A nanobody against the mercuric resistance operon regulatory protein

An arginine projects from a helix in the middle of this site on the mercuric resistance operon regulatory protein, with a glutamate one turn before it and another arginine one turn after.

The target sequence is: MSLTIGKLSKATAVNVETIRYYERIGLLAPPSRTESGYRTFSERDAEQLRFIKRGRELGFTLDEIRTLVELADQPEHACSDVDRLVQMHLVEVRQRIADLQRLEAELQRLAGCSESSVRECRIIETLTGMRRS

The starting nanobody (VHH) sequence is: QVQLQESGGGLVQAGGSLRLSCAASGSIRKIYLMDWDRQAPGKQRELVATIPSDGNTYYADSVKGRFTISRDNAKNTVYLQMNSLKPEDTAVYYCNADVETSGGDDDEYWGQGTQVTVSS

Co-folded model of the target and the binder:
Amino acid sequence: MSLTIGKLSKATAVNVETIRYYERIGLLAPPSRTESGYRTFSERDAEQLRFIKRGRELGFTLDEIRTLVELADQPEHACSDVDRLVQMHLVEVRQRIADLQRLEAELQRLAGCSESSVRECRIIETLTGMRRS
Amino acid sequence: QVQLQESGGGLVQAGGSLRLSCAASGSIRKIYLMDWDRQAPGKQRELVATIPSDGNTYYADSVKGRFTISRDNAKNTVYLQMNSLKPEDTAVYYCNADVETSGGDDDEYWGQGTQVTVSS
């Protein structure tokens, strides 16, 4: 089944400019064209775009996603390389979780200002930095 | 209905310049990006230049430094300034736009093309 760029965009929830960007950088293969020049996309293109979108949602960079696509195309060669990439990404994800936990703790310390005066509010004091001695 | 109309093509000597224009009209809510493509005799259509809605341009290597794409969003018009033209630039040049229509549908639209011929 062939899809226009608009139908591909709707089916994948990836906007047209992003689809065109992925084509330009080679992450999505150049589409076939009609005799009138219109881009036509296949279901394989939609699957590739969903793969890219899912990888971005998991926090992979586009370069990492490109590596994963390339390794998937060489299945007899790729198992340890895929595992290594995922393990490196897990380290990054764990670091982000730790950073977010530190942010959560800071916001919890700032939360709970119950004073009616902005002058007494710890949130305002922290944000302004006006308490230098 | 969205319609694209190219103009500015013609015959020019090698080393010369031309400016192509393409105006989009019809039921347009937003134009995401606009392109110039070309098709030389016996070849497949190729992208020449693109200008997305944010204004960042992209050019094929074969025209980089010689061609300049620009757009006037108020007029829904894209331009291609072609300088230092070579015989290998001879082609039909097509305007393309990815458009959100007033009905909310997104798709691409093409003009009918304008001939550019560069003689030696």

All structures and changes in binding described here are computed, and none has been checked by experiment. Numbering runs sequentially along each chain and follows no antibody scheme. Each candidate is a mutant of the baseline, the best nanobody so far.

At the start, that central arginine, target Arg20, forms salt bridges with binder Asp35 in CDR1 and Asp98 in CDR3. Binder Glu108 pairs with target Arg39, while binder Tyr32, Leu33 and Ser53 gather around target Glu17.

The first candidate combines p.Thr50Tyr in CDR2 with p.Asp107Trp in CDR3, and predicted affinity decreases. Binder Thr50 only grazes target Arg24, as Asp107 does target Thr4, Ile5 and Gly6. The mutant cannot be placed reliably on the target, so the effect of either large ring is unclear.

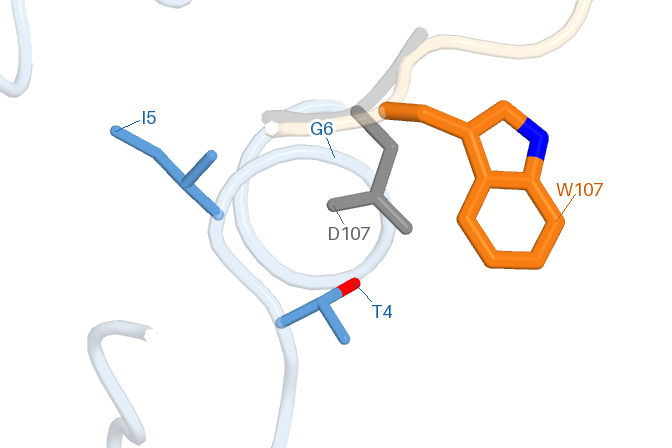
Binder p.Asp107Trp is overlaid on the baseline pose near target Thr4, Ile5 and Gly6, with the old side chain gray, the new one orange and target residues blue. Each close-up shows one of several predicted models, with close polar atoms joined by dashes; the text counts only contacts that most of the models share.

Pairing p.Asp98Glu with p.Asp107Pro, both in CDR3, lowers predicted affinity. Besides its salt bridge, binder Asp98 rests against target Val16. Glutamate keeps the charge but reaches farther, and proline restricts the loop backbone. Either could disturb the fit, but no dependable pose emerges to show how.

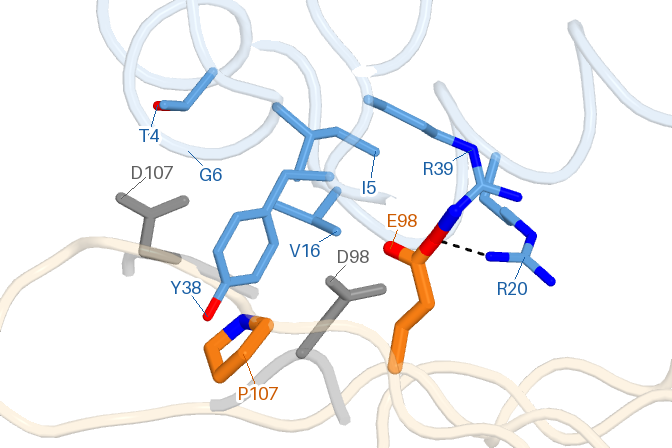
Binder p.Asp98Glu and p.Asp107Pro appear with target residues including Ile5, Val16 and Arg20.

With p.Asp35Phe in CDR1 and p.Tyr58Phe in CDR2, predicted affinity decreases. The first mutation removes a salt bridge to target Arg20, and the second takes the hydroxyl from a ring lying against target Arg24. The lost charge seems the likelier cause, though the mutations are not separated and the new geometry is uncertain.

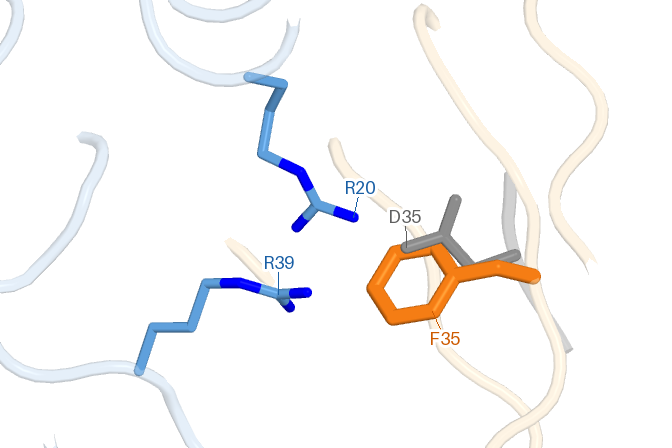
Binder p.Asp35Phe is shown beside target Arg20 and Arg39.

On its own, p.Asp98Lys decreases predicted affinity. A positive side chain replaces an acidic partner of target Arg20, and the nanobody no longer settles into a clear position. Repulsion where there was attraction is a reasonable explanation.

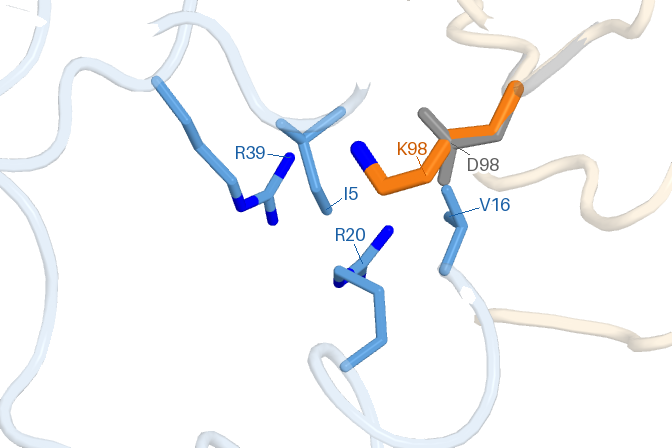
Binder p.Asp98Lys is overlaid on the baseline pose among target Ile5, Val16, Arg20 and Arg39.

The next candidate carries p.Asp35Thr and p.Asp98Glu, and its predicted affinity falls. Both acidic partners of target Arg20 change, one becoming neutral and the other longer. There is no trustworthy pose to inspect, but the result suggests that glutamate at binder position 98 cannot stand in for the original pair.

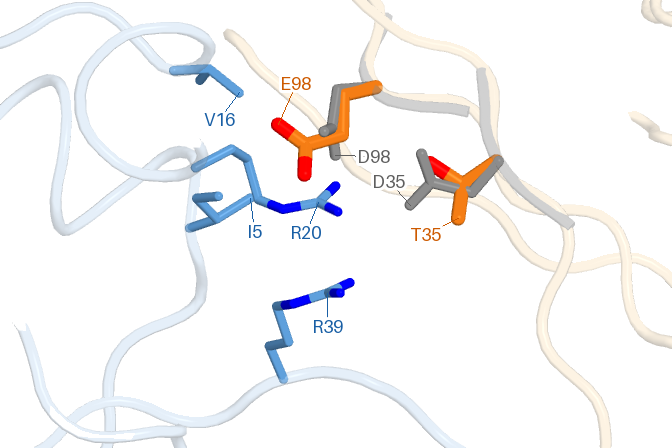
Binder p.Asp35Thr and p.Asp98Glu are overlaid on the baseline pose near target Val16, Arg20 and Arg39.

Introducing p.Pro52Lys in CDR2 and p.Asp106Phe in CDR3 reduces predicted affinity. Binder Pro52 lightly brushes target Glu17 and Arg24, and Asp106 just reaches target Gly6. Both mutations make the binder more positive against an arginine-rich surface, which may matter, but the new contacts cannot be assigned.

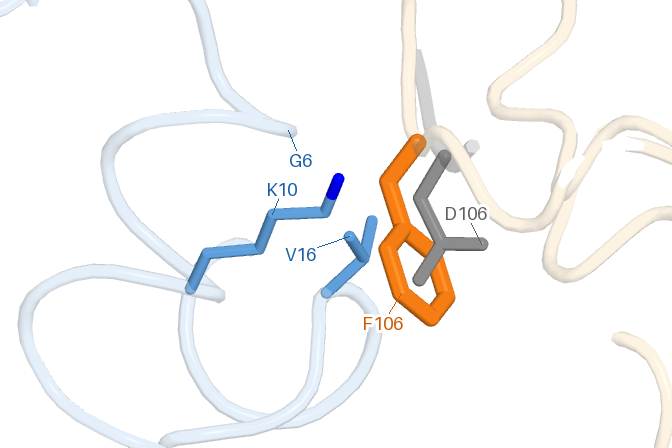
Binder p.Asp106Phe appears with target Gly6, Lys10 and Val16.

When p.Pro52Tyr accompanies p.Asp107Tyr, predicted affinity decreases. Two residues with only marginal target contact become large aromatics bearing hydroxyls, and CDR3 loses an acid. The modelled complex is too uncertain to implicate one tyrosine over the other.

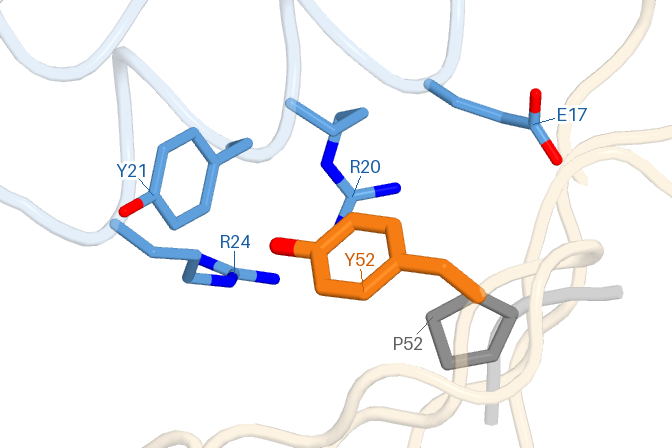
Binder p.Pro52Tyr is drawn with target Glu17, Arg20, Tyr21 and Arg24.

In CDR1, p.Tyr32Lys and p.Leu33Asp together lower predicted affinity. Binder Tyr32 lies against target Glu17, and Leu33 against target Glu17 and Arg20. The new charges look complementary to those partners, yet no convincing pose results. Losing the packing may cost more than the charges return.

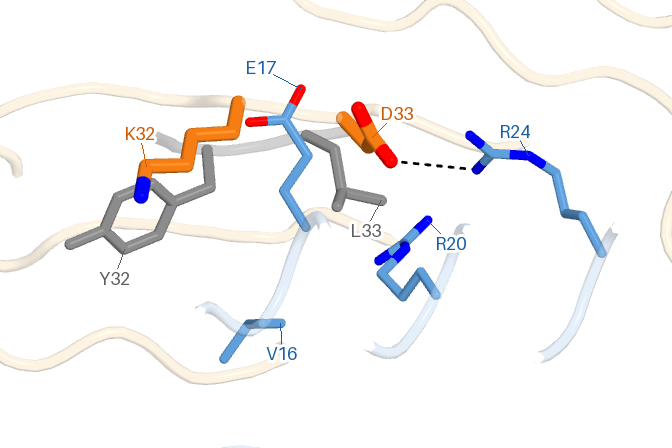
Binder p.Tyr32Lys and p.Leu33Asp appear with target Val16, Glu17, Arg20 and Arg24.

The single mutation p.Pro52Phe brings a large increase in predicted affinity. Where proline hardly reached the helix, phenylalanine nestles against target Glu17, Arg20, Tyr21 and Arg24. The ring probably covers the tyrosine and the hydrocarbon stems of the charged side chains. Elsewhere, binder Tyr32 gains contact with target Val16, and target Arg39 gains a salt bridge from binder Asp35 and a hydrogen bond from binder Asn96. The earlier tyrosine candidate may have suffered from its hydroxyl or from its second mutation. This design becomes the baseline.

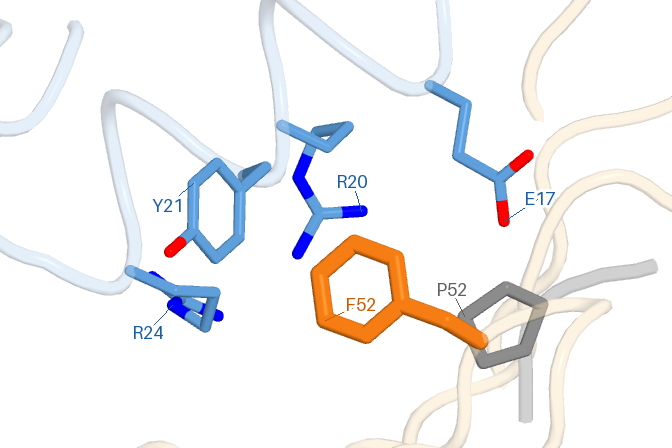
Binder p.Pro52Phe is shown with target Glu17, Arg20, Tyr21 and Arg24.

Against this baseline, p.Phe52Leu with p.Asp106Ser decreases predicted affinity sharply. Leucine holds no stable contact with the target, and serine only skims target Gly6 and Val16, whereas Asp106 in the baseline sits against that valine. Also lost are the packing of binder Leu47 against target Arg24, the backbone hydrogen bond from binder Ser53 to target Glu17, and the bond from binder Asn96 to target Arg39. Removing the ring plausibly explains much of this, although the serine may contribute.

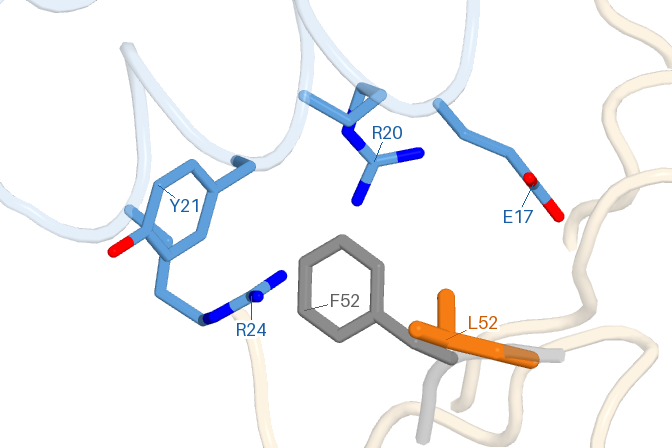
Binder p.Phe52Leu is shown with target Glu17, Arg20, Tyr21 and Arg24.

With p.Asp35Arg, predicted affinity drops steeply. Binder Asp35 now bridges target Arg20 and Arg39, so the mutation removes both pairings and presumably sets a positive charge against two others. The mutant has no well-defined binding position.

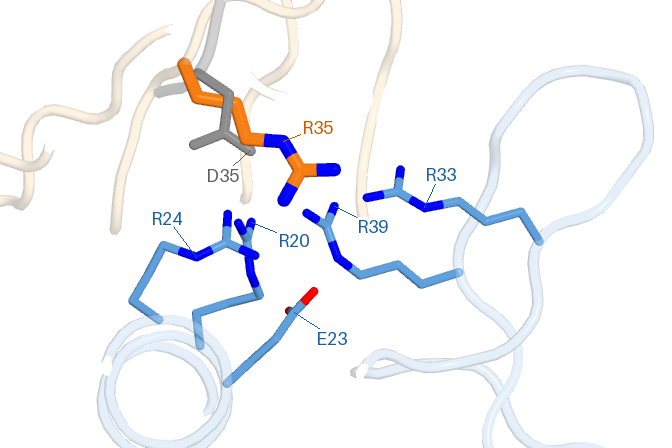
Binder p.Asp35Arg is overlaid on the baseline pose near target Arg20, Glu23, Arg24, Arg33 and Arg39.

Combining p.Tyr32Arg in CDR1 with p.Asp54Glu in CDR2 leaves predicted affinity about the same. Binder Arg32 keeps the contact with target Glu17 but not with target Val16. Binder Asp54 scarcely meets that glutamate, while the longer Glu54 brings a like charge close to it. These effects may be small or may offset each other, and neither mutation is kept.

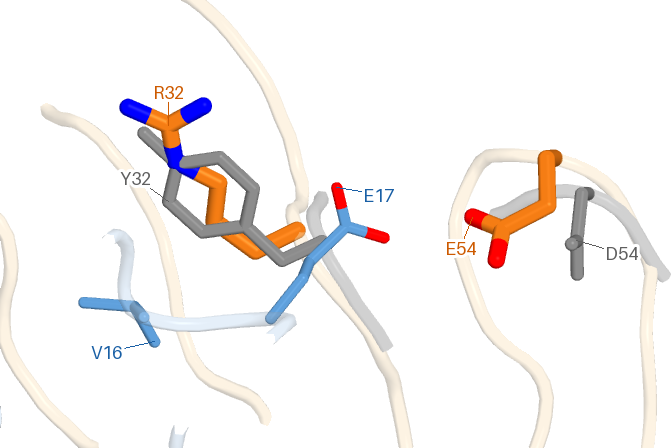
Binder p.Tyr32Arg and p.Asp54Glu appear beside target Val16 and Glu17.

For p.Asn96Glu in CDR3, predicted affinity is essentially unchanged. A hydrogen bond to target Arg39 gives way to salt bridges with target Arg20 and Arg39, so the contacts alone would suggest a gain. The cost of burying another acid near binder Asp35 and Asp98 may cancel it. The baseline retains Asn96.

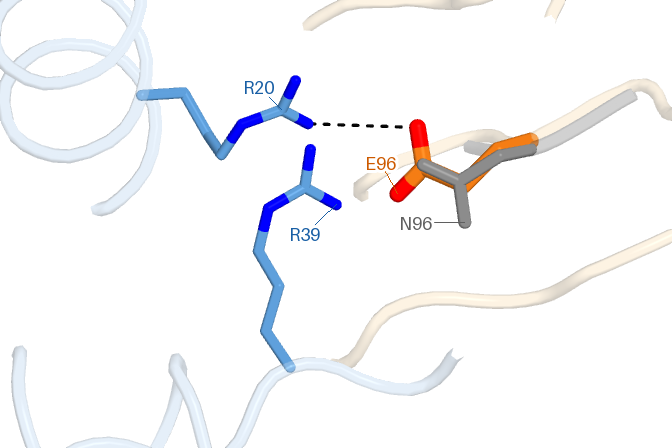
Binder p.Asn96Glu is drawn with target Arg20 and Arg39.

At the same position, p.Asn96Arg greatly decreases predicted affinity. A long, positive side chain replaces the hydrogen-bonding partner of target Arg39, and no reliable pose is found. Since an amide and an acid are both tolerated, repulsion or crowding among the target's arginines is the likely reason.

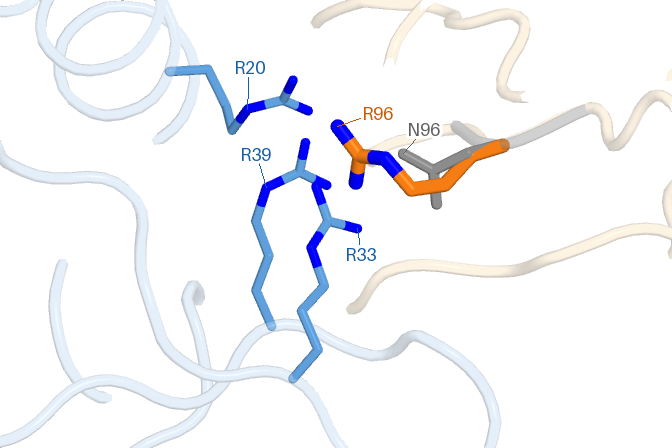
Binder p.Asn96Arg is overlaid on the baseline pose near target Arg20, Arg33 and Arg39.

Two CDR1 mutations, p.Leu33Val and p.Asp35Glu, together increase predicted affinity. Valine preserves leucine's contacts with target Glu17 and Arg20. Glutamate keeps the salt bridges to target Arg20 and Arg39 and adds one to target Arg24, while binder Asp98 gains packing against target Arg20. The longer acid's reach is an appealing explanation, perhaps helped by a smaller neighbor, but neither mutation is tested alone. Both join Phe52 in the baseline.

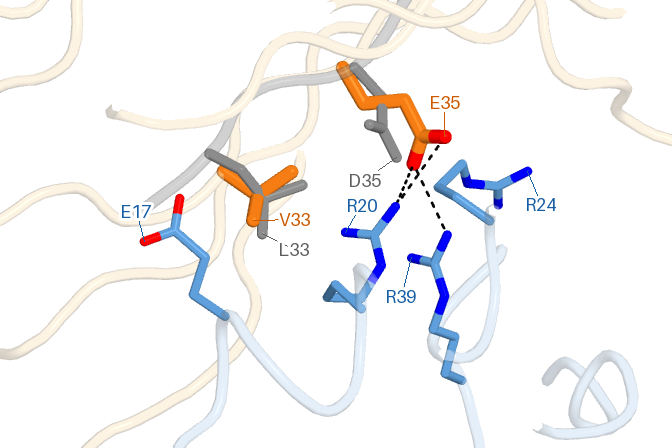
Binder p.Leu33Val and p.Asp35Glu appear with target Glu17, Arg20, Arg24 and Arg39.

With p.Tyr32Leu, predicted affinity holds roughly level. Leucine lies against target Val16 and Glu17 just as tyrosine does, suggesting that this contact needs neither the ring nor its hydroxyl. The baseline keeps Tyr32.

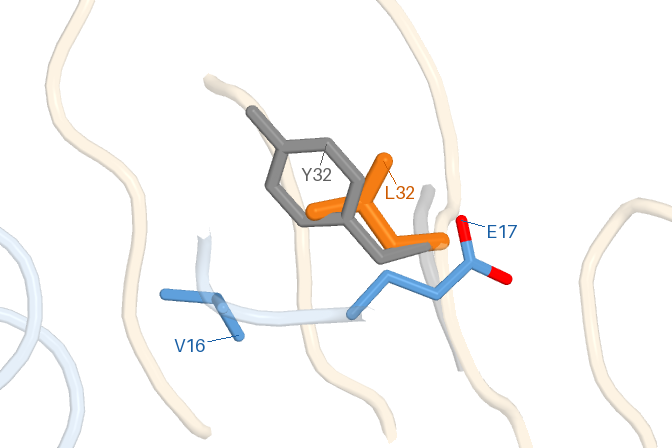
Binder p.Tyr32Leu is shown beside target Val16 and Glu17.

The best design overall carries p.Leu33Val, p.Asp35Glu and p.Pro52Phe. Its predicted affinity is far higher than that of the starting nanobody, and its interface is modelled with moderate confidence.

Its sequence is: QVQLQESGGGLVQAGGSLRLSCAASGSIRKIYVMEWDRQAPGKQRELVATIFSDGNTYYADSVKGRFTISRDNAKNTVYLQMNSLKPEDTAVYYCNADVETSGGDDDEYWGQGTQVTVSS

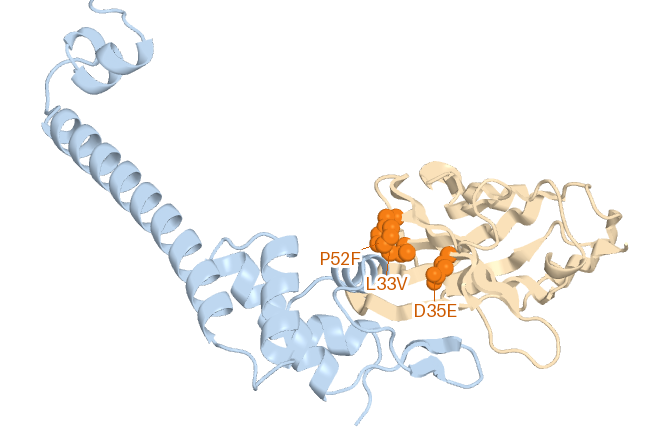
The whole complex shows the target in pale blue and the binder in pale orange, with binder Val33, Glu35 and Phe52 as orange spheres.

The predictions favor a binder that meets this target's arginines with acids and covers the helix around them with nonpolar side chains. The clearest single gain is phenylalanine at binder position 52, against target Glu17, Arg20, Tyr21 and Arg24. Leucine, lysine and tyrosine there appear only in poorer candidates, each with a second mutation. Binder position 35 favors an acid, best as glutamate alongside Val33, reaching target Arg20, Arg24 and Arg39. Binder Asp98 gives target Arg20 another partner, and no replacement tried improves on it. Binder Asp37, Asp105 and Glu108 extend the modelled charge pairing to target Arg33, Lys10 and Arg39 respectively, though their contributions are untested.

Binder position 32 accepts tyrosine or leucine, and position 96 asparagine or glutamate. Above all, the predictions favor keeping positive side chains away from binder positions 35, 96 and 98. More tentatively, since the evidence comes from paired mutations, they favor leaving position 33 nonpolar and retaining the aspartates at 106 and 107.